# Reading a minibinder interface through its mutations

An isoleucine on a helix of the target sits where both helices of a 70-residue minibinder converge. The target is a two-component response regulator from Rhodobacterales.

Target sequence: MARILIADDDPSYHQAFYAAVEVLGHEAVGVASSDKVVPALKEQRFDILFLDVLMPGGGAISTIHAVRAVDADLPIVIITGNAAVFDSPIVSEGLRMAQARVPKTAGLDDLRRVIDDLLA

Starting binder: NLHPLFKSEEEAQGMKDRFDKAFDMTTIQLGEIAKEIEETGSEDAKKFYKLIQIHFDYAMIFYIDTFINN

Computed backbone of the complex, before any changes:
């Protein structure tokens, strides 16, 4: 059982994500803006961070590096509704420190595999 | 002073060099997308341009904070 932080500004995605990870035997806590990620990590211990690249409150690039400044080992998964964004050099370089990339359309089996690999 | 993110000046310089190249390449990419928008009026290209511009700006904020205003 893992505790997962999801940072995404879409309430419908939060609910789908909670349901999916609960089926997998995990629990999730959500924040709706990127500037709330580091404060949440300081309030509770998390095993994985799922981070949306399209979220208000600052950029995923600054957020991932801010997280690394306070936790060198926390697995970070990038979620996106537009995988083509990673064809941009600045996005690819800026999010280089993330451990995985998952489309928002990912099914339960894909989420299970990514989570299990990161917890191993 | 070395930013807390880095364990050595070599690590910091390496990341800076990679960001410098990524900014240059993305500027070229944005120009190509802008040309597509002008030629076709594609709404998908307009959305993609804005998305990349947002990430460019976020990366620039990070870059300045990390390598300029340590």
């Amino acid at each position: 059982m893992a505790r997962i932080l999801i940072a995404d500004d879409d309430p419908s995605y939060h609910q789908a994500f909670y349901a999916a990870v609960e089926v997998l035997g995990h629990e999730a806590v959500g924040v709706a803006s990127s500037d709330k990620v580091v404060p949440a990590l300081k309030e509770q211990r998390f095993d994985i961070l799922f981070l949306d690249v399209l979220m208000p409150g600052g950029g995923a690039i600054s957020t991932i590096h801010a997280v690394r400044a306070v936790d060198a080992d926390l697995p970070i998964v990038i979620i996106t509704g537009n995988a083509a964004v990673f064809d941009s050099p600045i996005v690819s370089e800026g999010l280089r420190m993330a451990q995985a990339r998952v489309p928002k359309t990912a099914g339960l089996d894909d989420l299970r595999r990514v989570i299990d690999d990161l917890l191993a | 002073n070395l930013h807390p993110l880095f364990k050595s000046e070599e690590e910091a310089q390496g990341m800076k060099d990679r960001f410098d190249k990524a900014f240059d390449m993305t500027t070229i990419q944005l120009g190509e997308i802008a040309k597509e928008i002008e030629e076709t009026g594609s709404e998908d290209a307009k959305k993609f341009y804005k998305l990349i511009q947002i990430h460019f700006d976020y990366a620039m904020i990070f870059y300045i904070d990390t390598f300029i205003n340590n």

That isoleucine is the target's Ile90. All structures and binding outcomes here are computed, not measured. Each mutation is made in the binder, and each variant is compared with the current lead, initially the starting design.

## A59L

Problem: Binder Ala59, in helix 2, rests against target Ile90. Is there any binding penalty from A59L?

Solution: Yes, a large predicted penalty, so alanine stays. The variant has no reliable bound pose, probably because leucine needs more room than this spot offers.

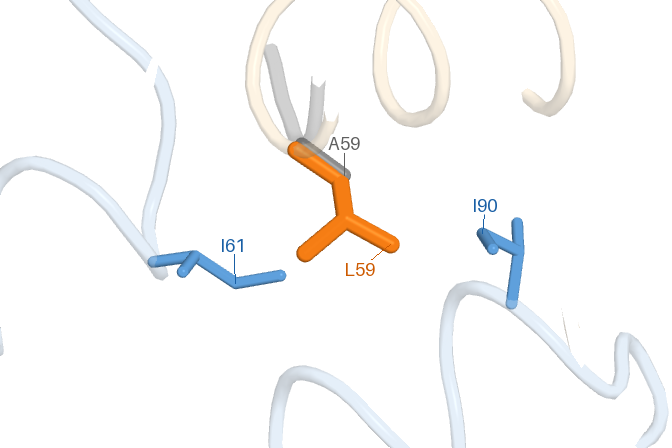
A59L beside target Ile61 and Ile90, with the old side chain gray, the new one orange and target residues blue. Here and below, any dashes link polar atoms that lie close in one sampled model; the text follows the consensus of the predictions, so the two can differ.

## Q53L

Problem: Binder Gln53, in helix 2, makes no consistent target contact. Is Q53L enhancing, neutral or detrimental for affinity?

Solution: Strongly detrimental in the prediction, and glutamine is kept. The binder's placement becomes uncertain, a result the contacts do not explain.

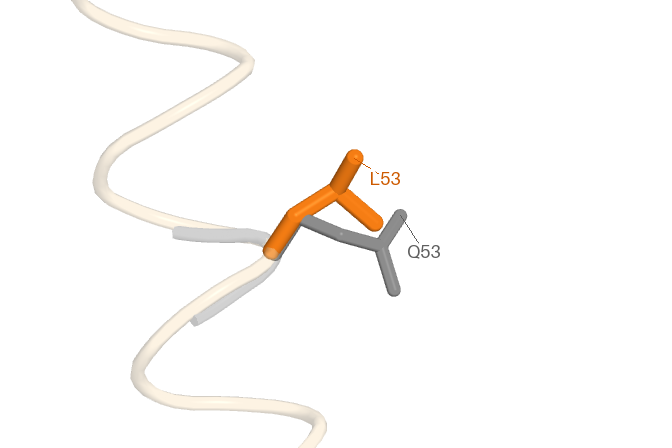
Q53L, with no target residue near enough to draw.

## A22P

Problem: Binder Ala22, in helix 1, nestles against target Pro89, Ile90 and Glu93. What does A22P do to target engagement?

Solution: Much weaker engagement is predicted, so Ala22 remains. No convincing complex emerges. Proline lacks the backbone NH that helical hydrogen bonding uses, and likely distorts the helix where it meets the target.

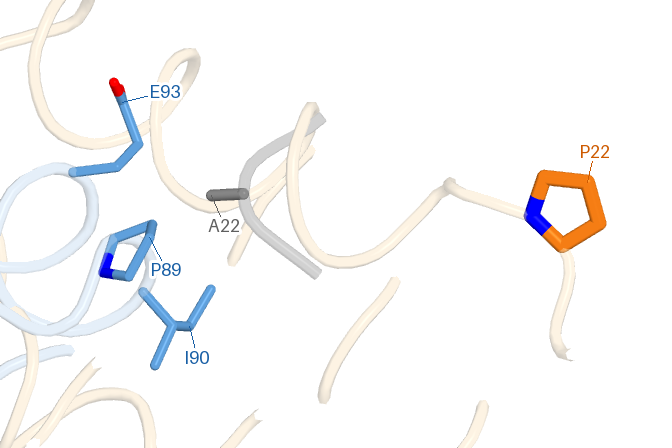
A22P overlaid on the lead's pose, with target Pro89, Ile90 and Glu93.

## T26F

Problem: Binder Thr26, in helix 1, touches target Ile90 and hydrogen-bonds to its backbone. Is T26F a gain, a loss or neutral for binding?

Solution: A large predicted loss, leaving the lead unchanged. The variant cannot be placed reliably. Phenylalanine removes the hydroxyl, presumably forfeiting the hydrogen bond, and its ring may also crowd the site.

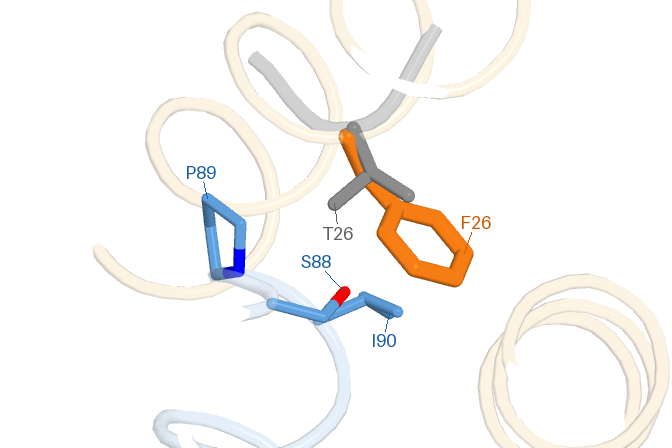
T26F overlaid on the lead's pose, with target Ser88, Pro89 and Ile90.

## H55L

Problem: Binder His55, in helix 2, lies against target Val53 and Val91. Does H55L carry a binding penalty?

Solution: Yes, a heavy computed penalty, so histidine stays. No dependable pose is found. Although leucine looks suited to valine neighbors, the site may need histidine's flat shape or polar nitrogens.

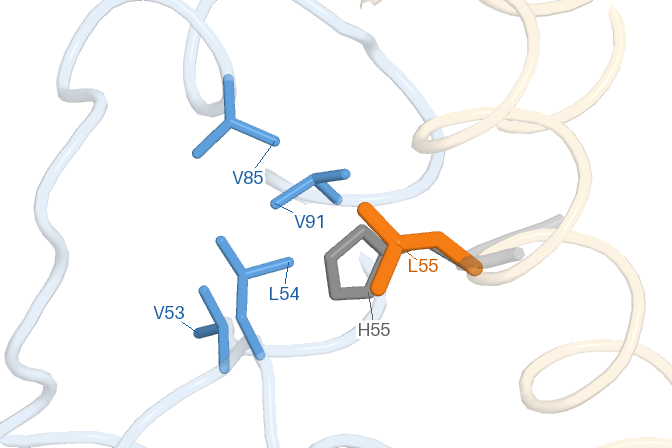
H55L overlaid on the lead's pose, with target Val53, Leu54, Val85 and Val91.

## F23V

Problem: Binder Phe23, in helix 1, contacts target Ile90. How would you classify the effect of F23V on affinity?

Solution: It is predicted to be highly detrimental, and Phe23 is retained. The complex is poorly defined. Valine is still hydrophobic, but probably too short to cover Ile90, and it suits helices less well.

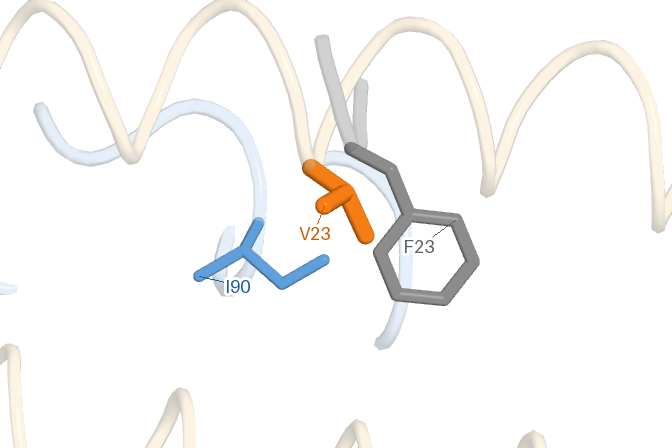
F23V beside target Ile90.

## Q29L

Problem: Binder Gln29, in helix 1, touches and hydrogen-bonds to target Ser88. What consequence does Q29L have for engagement?

Solution: Engagement is expected to be far weaker, so glutamine stays. The binder finds no clear position. Leucine's side chain cannot hydrogen-bond to serine, which plausibly accounts for the drop.

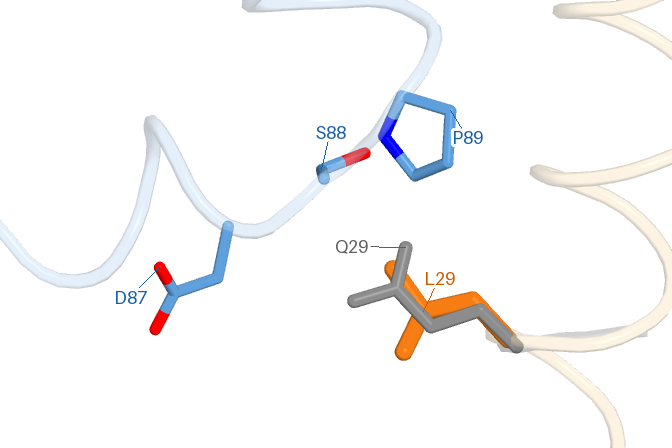
Q29L overlaid on the lead's pose, with target Asp87, Ser88 and Pro89.

## F62N

Problem: Binder Phe62, in helix 2, leans on target Ile61 and His65. Would you label F62N a gain, a loss or neutral?

Solution: A large loss in modelled binding, and the lead stands. No trustworthy pose results. Small, polar asparagine probably cannot replace the ring's broad packing surface.

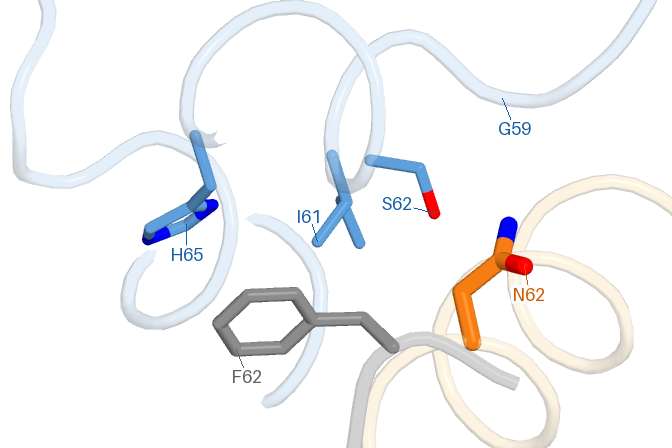
F62N overlaid on the lead's pose, with target Gly59, Ile61, Ser62 and His65.

## L51W

Problem: Binder Leu51, in helix 2, meets target Leu54 and Val85. Any binding penalty from L51W?

Solution: Yes, a predicted penalty, though milder than the preceding ones. Leucine is kept. The variant's pose is uncertain, but tryptophan may preserve some hydrophobic character while being too bulky to fit well.

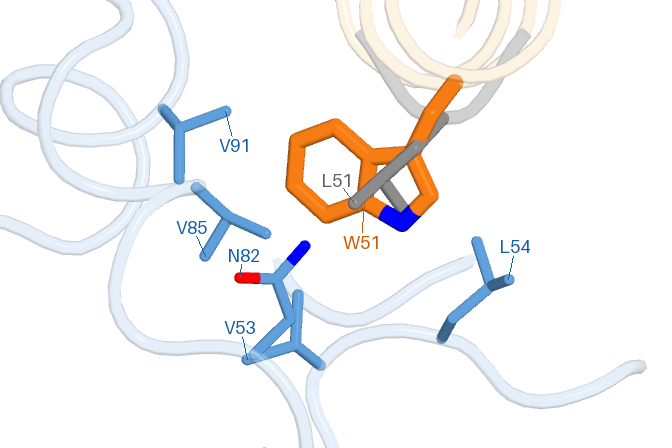
L51W among target Val53, Leu54, Asn82, Val85 and Val91.

## T26I

Problem: Binder Thr26 sits against target Ile90 and bonds to its backbone. Is T26I enhancing, neutral or detrimental for affinity?

Solution: Severely detrimental, as computed, so threonine stays. The variant has no well-defined binding mode. Isoleucine keeps threonine's branched shape but, like phenylalanine, lacks its hydroxyl. Together the two variants suggest that the hydrogen bond matters.

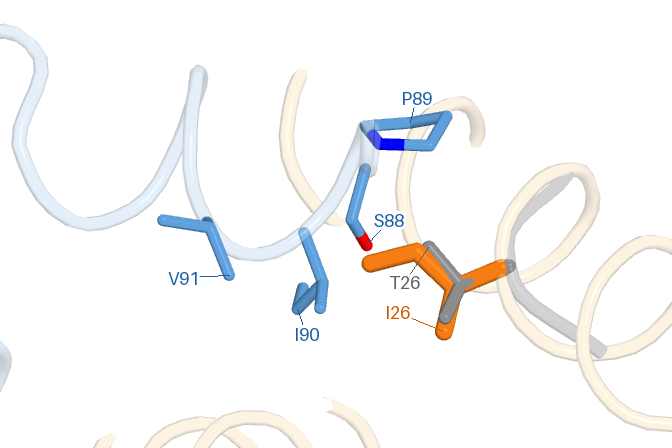
T26I overlaid on the lead's pose, with target Ser88, Pro89, Ile90 and Val91.

## M25A

Problem: Binder Met25, in helix 1, touches target Pro89. What follows from M25A for target engagement?

Solution: Much stronger engagement is predicted, and this variant becomes the current lead. Ala25 still touches Pro89, so that contact alone does not explain the gain. Alanine may stabilize the helix while sparing the cost of fitting a long, flexible side chain against the proline.

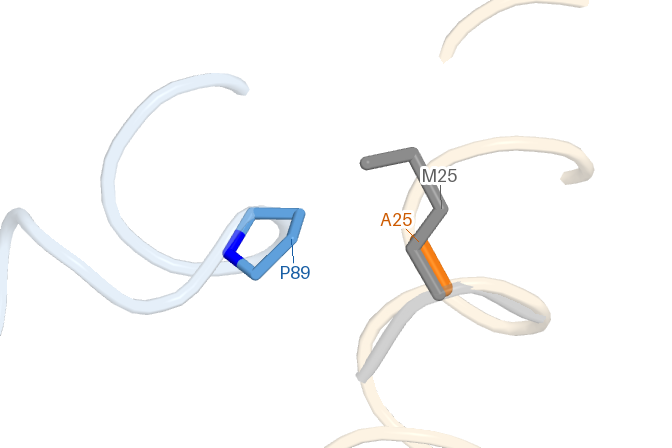
M25A beside target Pro89.

## F19H

Problem: In the lead carrying M25A, binder Phe19 of helix 1 covers target Ile90, Glu93 and Gly94. Is F19H a gain, a loss or neutral?

Solution: A large predicted loss of binding, so Phe19 remains. No credible pose is obtained. Histidine's smaller, more polar ring is probably a poor match for the surface formed by the isoleucine and glycine.

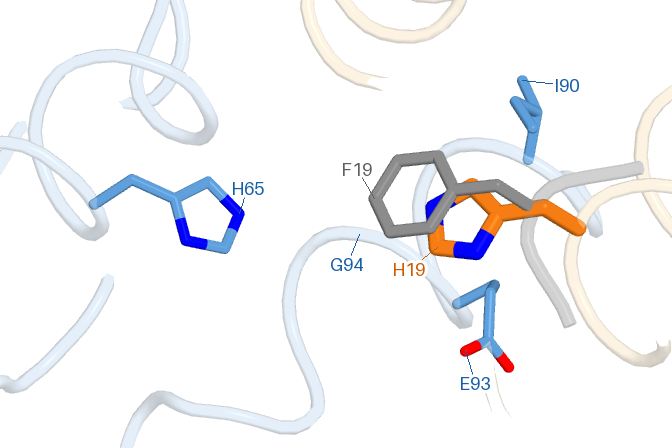
F19H near target His65, Ile90, Glu93 and Gly94.

## F62T

Problem: In the current lead, binder Phe62 contacts target Ile61, Ser62 and His65. Does F62T cost any binding?

Solution: Yes, the predicted cost is steep, and phenylalanine is kept. The bound arrangement is unresolved. Threonine, like asparagine, is small and polar, reinforcing the inference that this patch needs a large nonpolar partner.

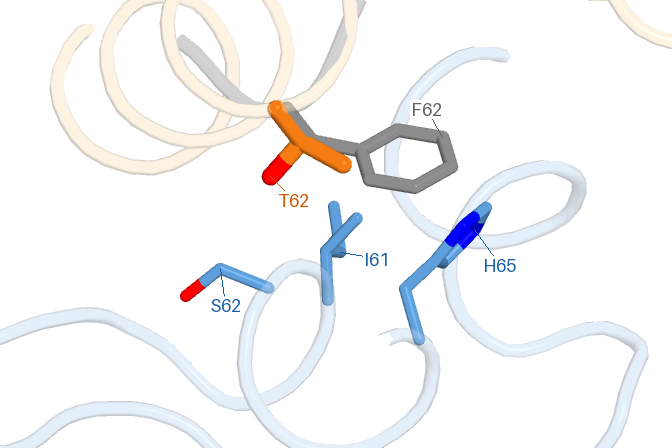
F62T beside target Ile61, Ser62 and His65.

## L51R

Problem: Binder Leu51 now touches target Asn82 and Val85. Is the effect of L51R on affinity enhancing, neutral or detrimental?

Solution: Sharply detrimental in the model, so leucine stays. The variant has no reliable placement. Arginine probably brings a charge into a largely nonpolar spot, which could explain why its predicted penalty is steeper than tryptophan's.

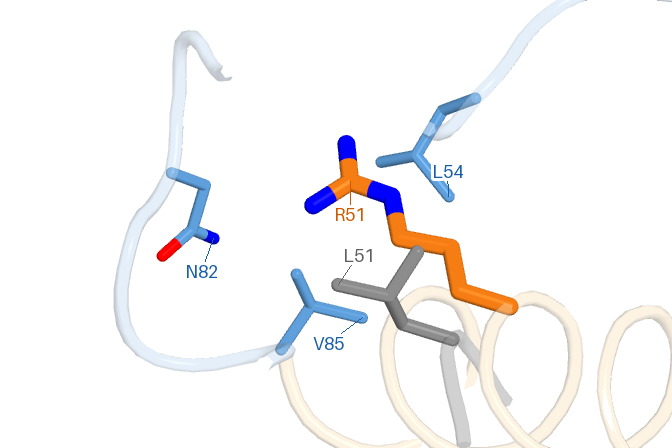
L51R near target Leu54, Asn82 and Val85.

## Y58D

Problem: Binder Tyr58, in helix 2, lies over Gly58 and Gly59 in a target loop. How does Y58D affect engagement?

Solution: Stronger engagement is predicted, and Y58D joins M25A in the current lead. Asp58 hydrogen-bonds to the backbone of target Gly59, Ala60, Ile61 and Ser62 and to the Ser62 side chain, while touching Gly59 and Ile61. Here the target loop enters a helix. A helix's first turn exposes backbone NH groups, so the aspartate likely helps by capping them with its negative carboxylate.

Elsewhere, binder His55 gains a hydrogen bond to the backbone of target Val53, and binder Leu5 reaches target Met97. Binder Leu51, His55 and Phe62 lose contact with target Asn82, Leu54 and Ile61, respectively.

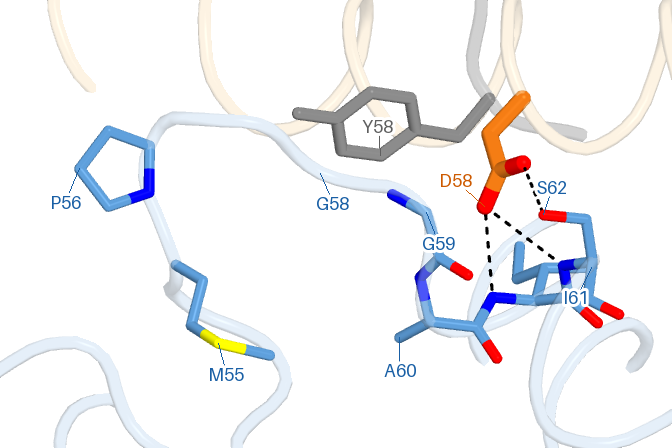
Y58D with target residues including Gly58, Gly59, Ala60, Ile61 and Ser62.

## Q29E

Problem: Binder Gln29 still touches and hydrogen-bonds to target Ser88. Should Q29E be labelled a gain, a loss or neutral?

Solution: A large loss in predicted binding, so glutamine is retained. No clear complex forms in the model. Glutamate has nearly the same shape, but it adds a charge near target Asp87 and, like leucine, has no side-chain hydrogen-bond donor. Both results suggest a need for the neutral amide.

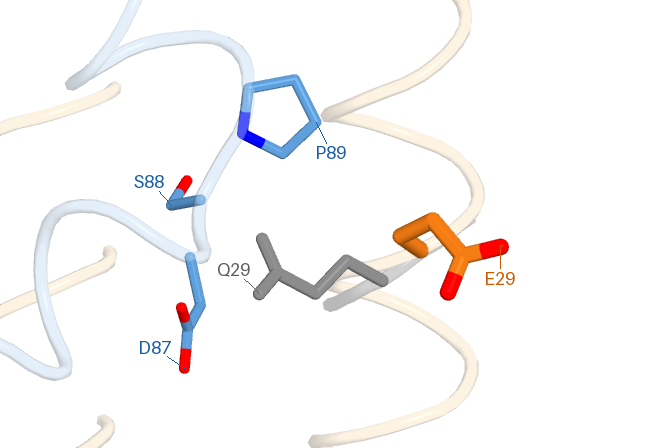
Q29E overlaid on the lead's pose, with target Asp87, Ser88 and Pro89.

## What this target wants from a binder

The best design carries M25A and Y58D and is predicted to bind far better than the start.

Final binder: NLHPLFKSEEEAQGMKDRFDKAFDATTIQLGEIAKEIEETGSEDAKKFYKLIQIHFDDAMIFYIDTFINN

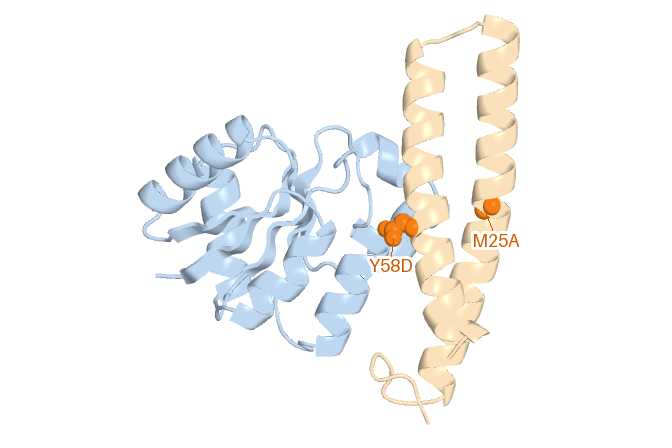
The final complex, with the target pale blue, the binder pale orange and the side chains changed by M25A and Y58D as orange spheres.

The predictions favor a close hydrophobic fit around target Ile90, with aromatic rings at binder Phe19 and Phe23 and small side chains at Ala22 and Ala59. They also favor a compact Ala25 against target Pro89, a medium nonpolar Leu51 against target Val85, and the broad ring of Phe62 against target His65.

Around this packing, they favor well-placed polar groups: binder Thr26 and His55 bonding to the target backbone at Ile90 and Val53, a neutral Gln29 bonding to target Ser88, and Asp58 at the start of the target helix that follows Gly59.

In the binder, the predictions argue against proline at 22, extra bulk at 51 or 59, charge at 29 or 51, smaller replacements for the phenylalanines at 19, 23 and 62, and hydrophobic substitutes at 26, 29 or 55. Leucine is also disfavored at 53, even though Gln53 has no lasting contact with the target.